The target is a bacterial YecR-like lipoprotein, or possibly one domain of it. The site is a patch of β-strands and adjoining loops.

Target sequence: MRKTLLVLLASTLILSGCATKKQLVPTGGSKADGTVRMSYSYGMFEQPVVDPQQGLADAKTRCSAWGYSGAEAFGGSTSVCSQMSSSGCTMTTVTTEYQCTGDLKK

Starting design, a 75-residue minibinder: NAKLDIILKVLKTVEENEGESPRKAAEKAIHVVLKEMRKLMKEIKSPLERAAALEFAKLVIRGIRIYAAELENHQ

Predicted complex (target, then binder):
């Protein structure tokens, strides 16, 4: 009984203390408008951690491939529930959108 | 009200810069939109309102680019 309690307590400390690193991945955009959408998803028991510089760097790379000079974030992010249960949302998808800047011919 | 403020700032930025370089005026105006959107998105909590604000900003930026391209074609 004490050993079972210790294992349960140790497990909860490990699980509840862990941040989950997430990669922003391209999910859409428009060459004509010069927009790039980068997204990640996390579950209801995850505390997602993203590197904003990873998302911005990838957006700049995609904009450059189209001939733009750079990219800037629109600011903030949008969240939608991508999976619902009777107890509430079980998966959330977060999208950050970036505007390609500069001349399209570059 | 925030949308009107953004439009007024864009118009001012374009007016101040278009005579010398339509491309530069467009870049400065786009930067103004992005700067103001970053401020606005910190305050909006409703997912629907956030989506609408984002679509508004994209339409404004599209308009800026169309206008600048037309100015270049007439020069």
């Amino acid at each position: 009984m004490r050993k079972t309690l210790l294992v349960l307590l140790a497990s909860t400390l490990i699980l509840s203390g862990c941040a989950t690193k997430k990669q922003l991945v391209p999910t859409g955009g428009s060459k004509a408008d010069g927009t790039v959408r980068m997204s990640y998803s996390y579950g209801m028991f995850e505390q997602p951690v993203v590197d904003p510089q990873q998302g911005l760097a990838d957006a700049k790379t995609r904009c450059s491939a189209w001939g733009y000079s750079g990219a800037e974030a629109f600011g903030g992010s949008t969240s939608v529930c991508s999976q619902m249960s009777s107890s509430g949302c079980t998966m959330t998808t977060v999208t950050t959108e970036y505007q390609c800047t500069g001349d399209l011919k570059k | 009200n925030a949308k009107l403020d953004i439009i007024l700032k864009v118009l001012k930025t374009v007016e101040e810069n278009e005579g010398e370089s339509p491309r530069k005026a467009a870049e400065k105006a786009i930067h103004v939109v992005l700067k103001e959107m970053r401020k606005l998105m910190k305050e909006i909590k409703s997912p629907l309102e956030r989506a609408a604000a984002l679509e508004f900003a994209k339409l404004v930026i599209r308009g800026i680019r169309i206008y600048a391209a037309e100015l270049e074609n007439h020069q």

The binder's second and third helices lie across the target's F74, the glycine-rich loop that follows it, and acidic residues including D33, E72 and E97. All structures and binding outcomes here are computed, not measured. Each step starts from the best design so far, and every swap is in the binder.

Q: On helix 3, A57 rests against the target's F74, and R65 hydrogen-bonds to the backbone of target residues D33 and C100. Is A57S+R65E predicted to strengthen binding?

A: No, predicted binding gets weaker, and the variant has no reliable placement on the target. Glutamate cannot donate arginine's hydrogen bonds and would bring negative charge toward D33, while serine puts a polar group beside an aromatic ring. Either could be responsible.

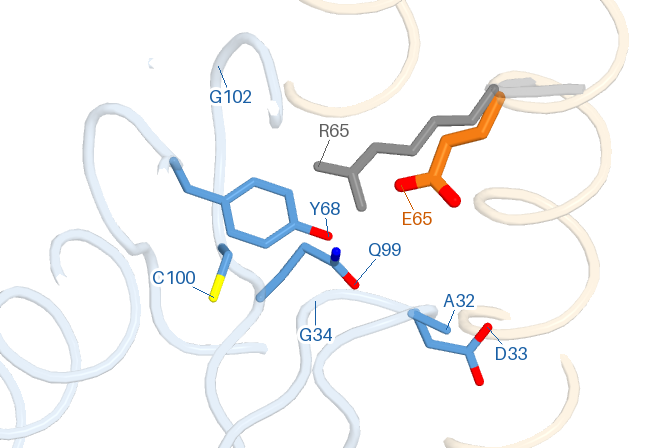
R65E laid onto the earlier pose near target D33 and C100, with the old side chain gray, the new one orange and target residues blue. Each close-up shows one of several predicted models, with close polar atoms joined by dashes; the text follows the consensus of the predictions, so the two can differ.

Q: On helix 2, E27 touches the target's G102 and hydrogen-bonds to its backbone, while H31 hydrogen-bonds to target E72. Is complex formation predicted to be favoured or disfavoured by E27S+H31R?

A: Disfavoured, with no convincing modelled complex. Arginine might seem a natural partner for E72, but it is longer than histidine and may not fit the same space. Serine may also fall short of G102.

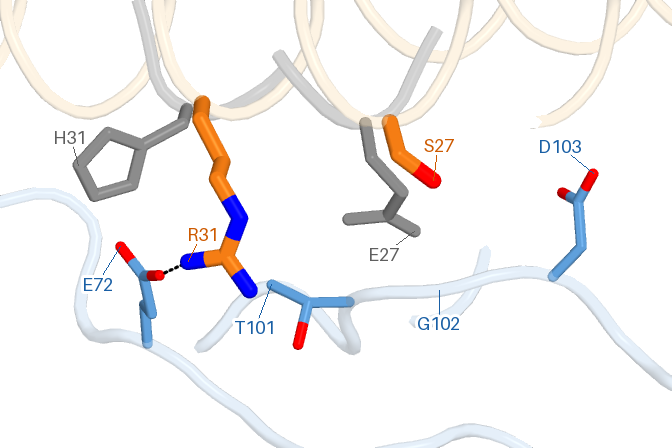
E27S+H31R beside target E72, G102 and D103.

Q: M41 on helix 2 lies against the target's G75, and R65 bonds to the backbone of target D33 and C100. Is the M41T+R65H variant expected to bind more tightly than the best design so far?

A: No, predicted binding is weaker and the docking is uncertain. Both replacements are shorter, so threonine may leave the glycine uncovered and histidine may miss the backbone that arginine reaches.

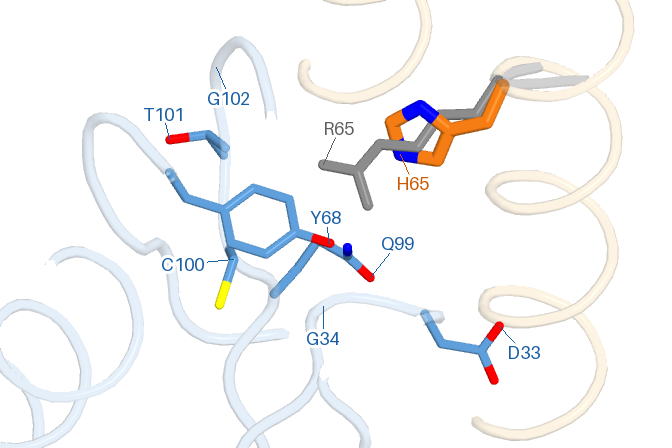
R65H laid onto the earlier pose near target D33 and C100.

Q: A57 touches the target's F74, and R62 on helix 3 forms a salt bridge with target D33. What is A57D+R62L predicted to do to the interaction?

A: It loosens the predicted interaction, and no dependable pose emerges. Both swaps have a plausible cost: aspartate would bury a charge against F74, and leucine offers D33 no countercharge.

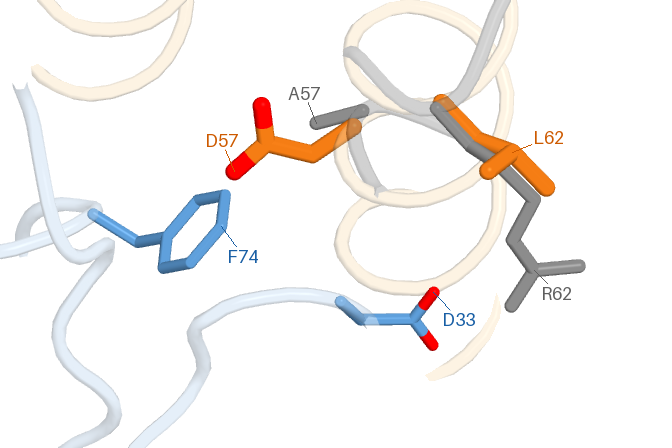
A57D+R62L laid onto the earlier pose beside target F74 and D33.

Q: R38 on helix 2 makes a salt bridge with target E72, hydrogen-bonds to the backbone at A73 and F74, and touches G75. R50 on helix 3 hydrogen-bonds to the backbone of target S77. Does R38K+R50Q strengthen predicted binding?

A: No, predicted binding stays about the same, so the starting design is kept. K38 retains only the salt bridge, and Q50 just grazes target S77 and T78. This suggests that the charge at 38 matters more than the lost hydrogen bonds.

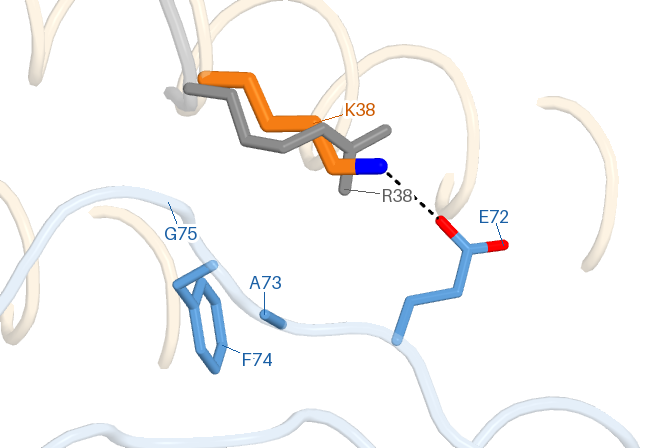
R38K beside target E72, A73, F74 and G75.

Q: R38 pairs with the target's E72 and contacts its A73 to G75 stretch, while R62 pairs with target D33. Does R38K+R62L favour or disfavour the modelled complex?

A: It disfavours the complex, leaving the binder without a clear position. R38K was tolerated alongside R50Q, so suspicion falls on R62L and the loss of the salt bridge to D33.

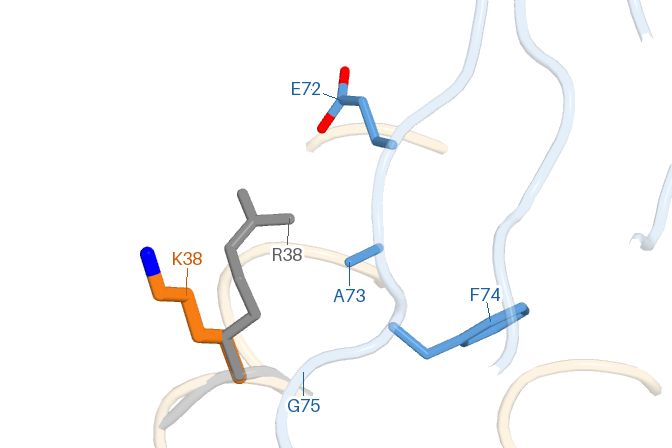
R38K laid onto the earlier pose beside target E72 to G75.

Q: L34 on helix 2 nestles against target E72, F74 and Q99, and R62 pairs with target D33. Should the L34K+R62K variant bind more tightly, according to the prediction?

A: No, predicted binding is weaker, and no trustworthy arrangement is found. K34 could in principle pair with E72, but it would put a charge where leucine covers F74. K62 keeps its charge yet may lack arginine's reach.

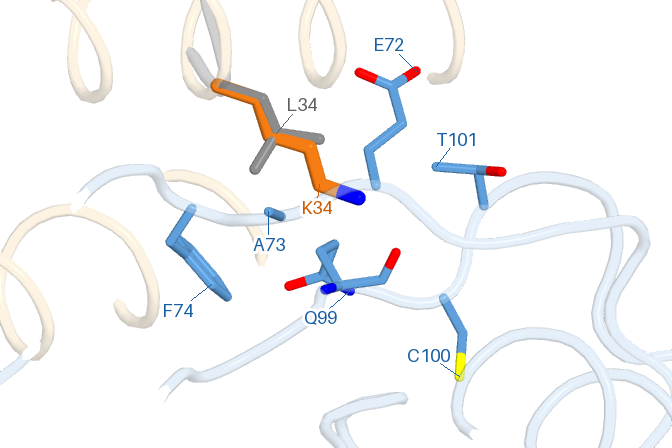
L34K laid onto the earlier pose near target E72, F74 and Q99.

Q: R62 meets the side chain of target D33, while R65 bonds to the backbone of that residue and of C100. What does R62K+R65M do to the computed interaction?

A: It loosens the computed interaction, and the pose is again unresolved. Methionine is long but cannot donate hydrogen bonds, and lysine lacks arginine's broad, flat bonding group. This corner of the target may want arginine itself, though neither swap is tested alone.

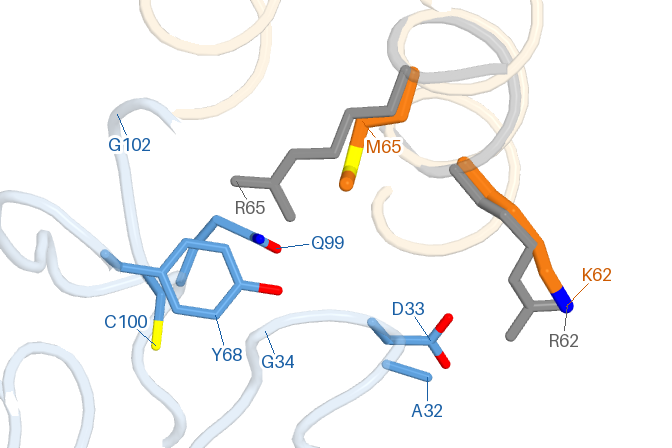
R62K+R65M laid onto the earlier pose near target D33 and C100.

Q: E27 touches and hydrogen-bonds to the target's G102, whereas L48 on helix 3 has no lasting contact with the target. Is E27D+L48F expected to strengthen binding?

A: No, predicted binding stays about the same, and the swaps are not kept. The shorter D27 loses G102 and sits near the like charge of target D103, while F48 stays out of the interface. The bond to G102 therefore seems dispensable in this setting.

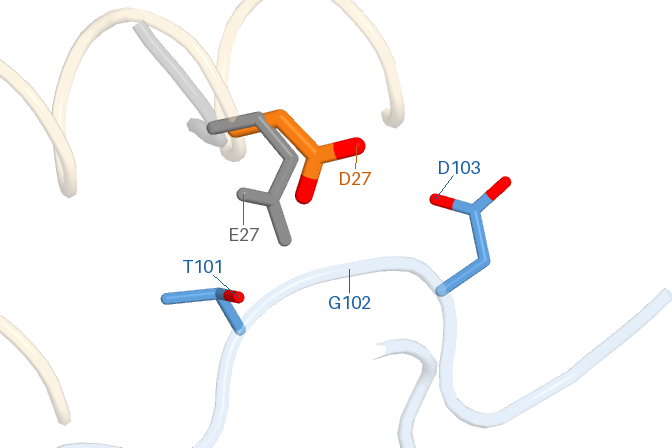
E27D beside target T101, G102 and D103.

Q: L4 on helix 1 makes no steady contact with the target, and R23 on helix 2 leans on target D103 and forms a salt bridge with it. Is the predicted complex favoured or disfavoured by L4P+R23Y?

A: Strongly favoured, and this becomes the best design so far. Neither P4 nor Y23 holds a steady contact, the salt bridge is gone, and the binder's E55 now lies near the similarly charged E97 of the target. These contacts do not explain the gain, and it cannot be assigned to one swap.

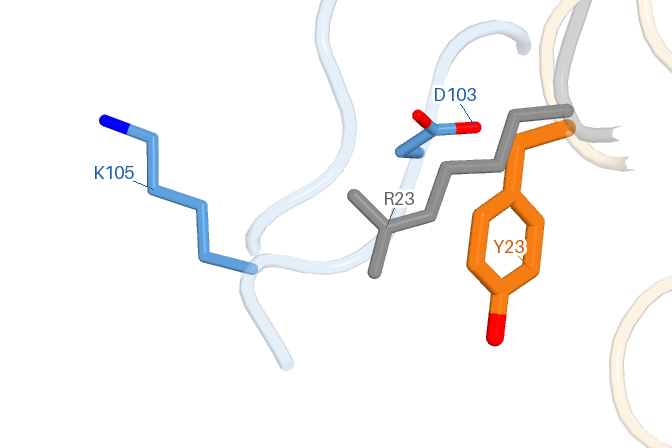
R23Y near target D103 and K105.

Q: Y23 has no steady partner on the target, while I61 on helix 3 sits against target F74 and Q99. Is the Y23K+I61F variant predicted to bind more tightly than the best design so far?

A: No, predicted binding is far weaker, with no credible docking. A phenylalanine ring may be too bulky for the space beside F74. Putting a positive charge back at 23 could also undo part of the previous gain.

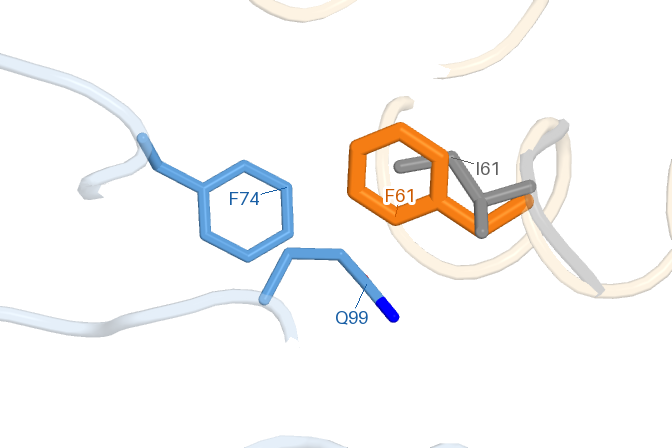
I61F laid onto the earlier pose beside target F74 and Q99.

Q: M41 covers the target's G75, and R50 hydrogen-bonds to the backbone of target S77. What is M41I+R50N expected to do to the interaction?

A: It loosens the predicted interaction greatly. I41 still touches G75, but N50 has no lasting contact, and the binder's E55 is no longer close to target E97. Since glutamine was tolerated at 50, the missing hydrogen bond alone is an unlikely cause. Asparagine may be too short, or branched isoleucine may suit the loop less well than flexible methionine.

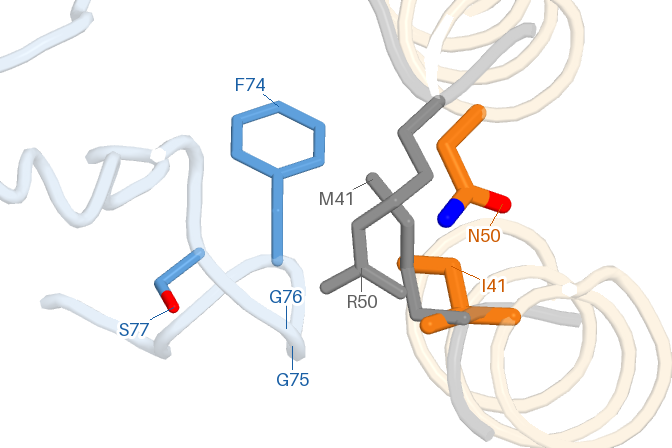
M41I+R50N along target F74, G75, G76 and S77.

Q: E27 bonds to the backbone of target G102. R38 pairs with target E72, bonds to the backbone of A73 and touches G75. Does E27H+R38V strengthen binding in the prediction?

A: No, predicted binding gets much weaker, and the binder's placement becomes unreliable. Valine cannot form the salt bridge that lysine preserved, which makes R38V a likely contributor, although histidine at 27 may add to the loss.

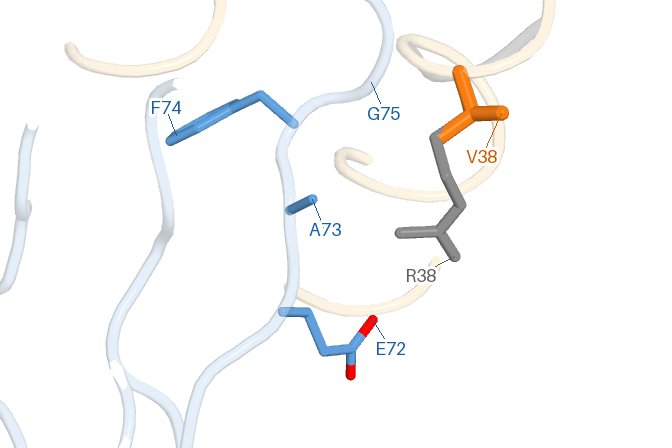
R38V laid onto the earlier pose beside target E72 to G75.

Q: A57 and I61 both touch the target's F74, and I61 also meets its Q99. Is complex formation expected to be favoured or disfavoured by A57V+I61M?

A: Strongly disfavoured, even though V57 and M61 keep the same partners. Around them, the binder's M37 now touches F74 and R65 rests on D33, while L54 and E55 draw away from target E97. The changed shapes may shift how the helices sit over F74, so staying hydrophobic appears not to be enough.

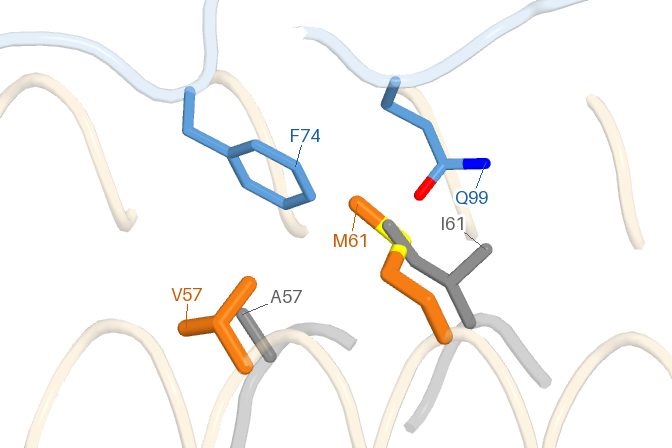
A57V+I61M beside target F74 and Q99.

Q: R50 hydrogen-bonds to the backbone of target S77, and L71, further along helix 3, has no steady contact with the target. Does the R50H+L71A variant bind more tightly in the prediction?

A: Yes, it is predicted to bind more tightly and becomes the best design so far. H50 lies against S77, while A71 stays off the interface. The binder's R38 now presses on target A73, and M41 extends to G76. Binder E55 is no longer near target E97, and K58 stops packing against that residue. A compact ring at 50 may let the binder settle closer to the loop, though L71A could help indirectly.

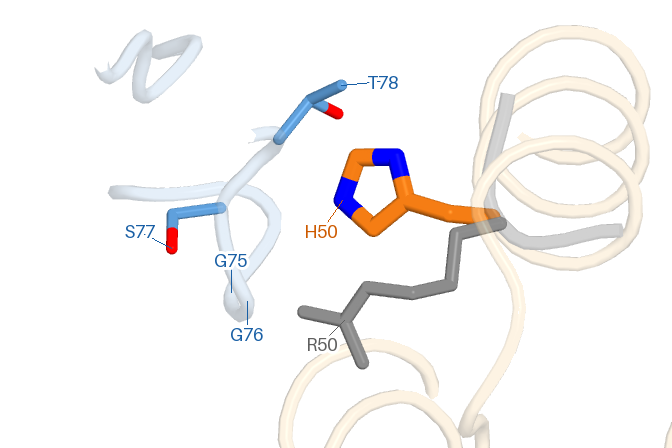
R50H beside target G75, G76, S77 and T78.

Q: Neither L11 on helix 1 nor A25 on helix 2 touches the target consistently. What does L11R+A25T do to the predicted interaction?

A: It tightens the predicted interaction, and both swaps are carried forward. R11 and T25 make no steady target contact either, so the interface offers no explanation. An effect on the binder's own helix packing is possible.

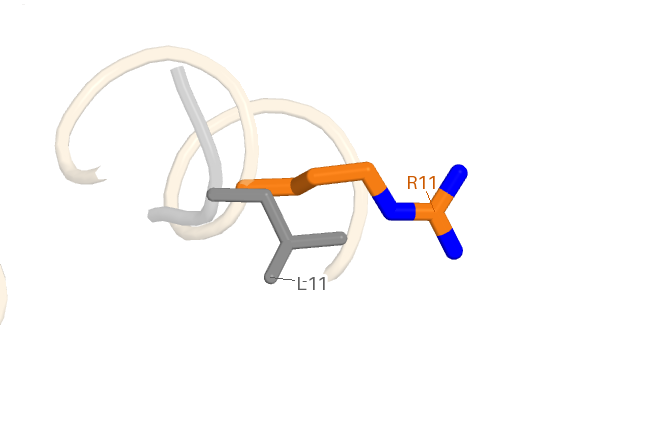
L11R, with no target residue near enough to be drawn.

Q: M41 now spans the target's G75 and G76, and R62 still pairs with target D33. Is M41K+R62N predicted to strengthen binding?

A: No, predicted binding gets far weaker, with no well-defined complex. Lysine brings a charge to a loop that methionine covers with a nonpolar chain, and asparagine gives up the salt bridge. Either loss could account for the result.

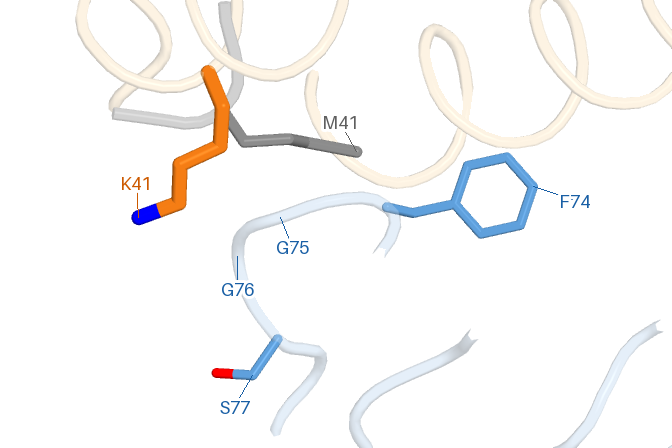
M41K near target F74, G75, G76 and S77.

The best design overall carries L4P+L11R+R23Y+A25T+R50H+L71A. Its predicted binding is far stronger than that of the start, and its modelled interface is confident.

Final sequence: NAKPDIILKVRKTVEENEGESPYKTAEKAIHVVLKEMRKLMKEIKSPLEHAAALEFAKLVIRGIRIYAAEAENHQ

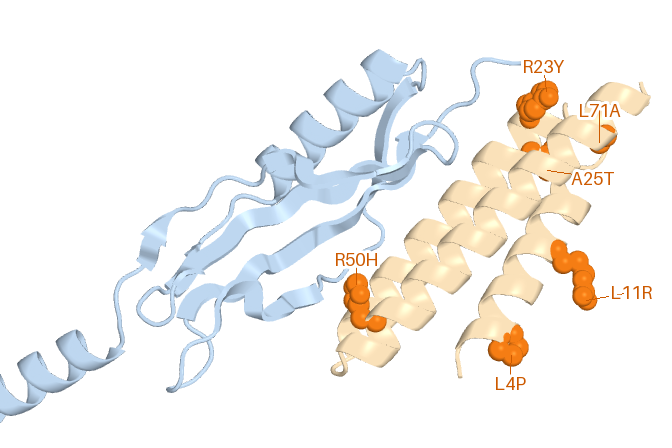
The final complex, with the target pale blue, the binder pale orange and the side chains that differ from the start as orange spheres.

The predictions favour a close-fitting nonpolar cover for the target's F74, supplied by the binder's L34, L54, A57, I61 and the stem of K58. Position 57 is best left small and 61 as isoleucine. Variants that brought charge, polarity or a different shape to 34, 57 or 61 all fared worse, though swaps always came in pairs.

Around that centre, the predictions favour positive partners for the target's acids: R38 for E72, K58 for E97 and R62 for D33. Lysine can serve at 38, but every variant that replaced R62, even with lysine, lost its reliable pose. So did those that replaced R65, which bonds to the backbone of target C100. H31 adds a hydrogen bond to E72, while E27's bond to G102 seems less critical.

At the edges, the favoured design has flexible M41 over target G75 and G76, H50 against G76 to T78, and Y23, which in the final model rests on D103 and K105. Branched or charged residues at 41 and asparagine at 50 appear only in losing variants and are best avoided. Every improvement also includes a swap away from the interface, so the predictions give reason to vary the supporting positions while preserving the fit around F74 and the arginines near D33.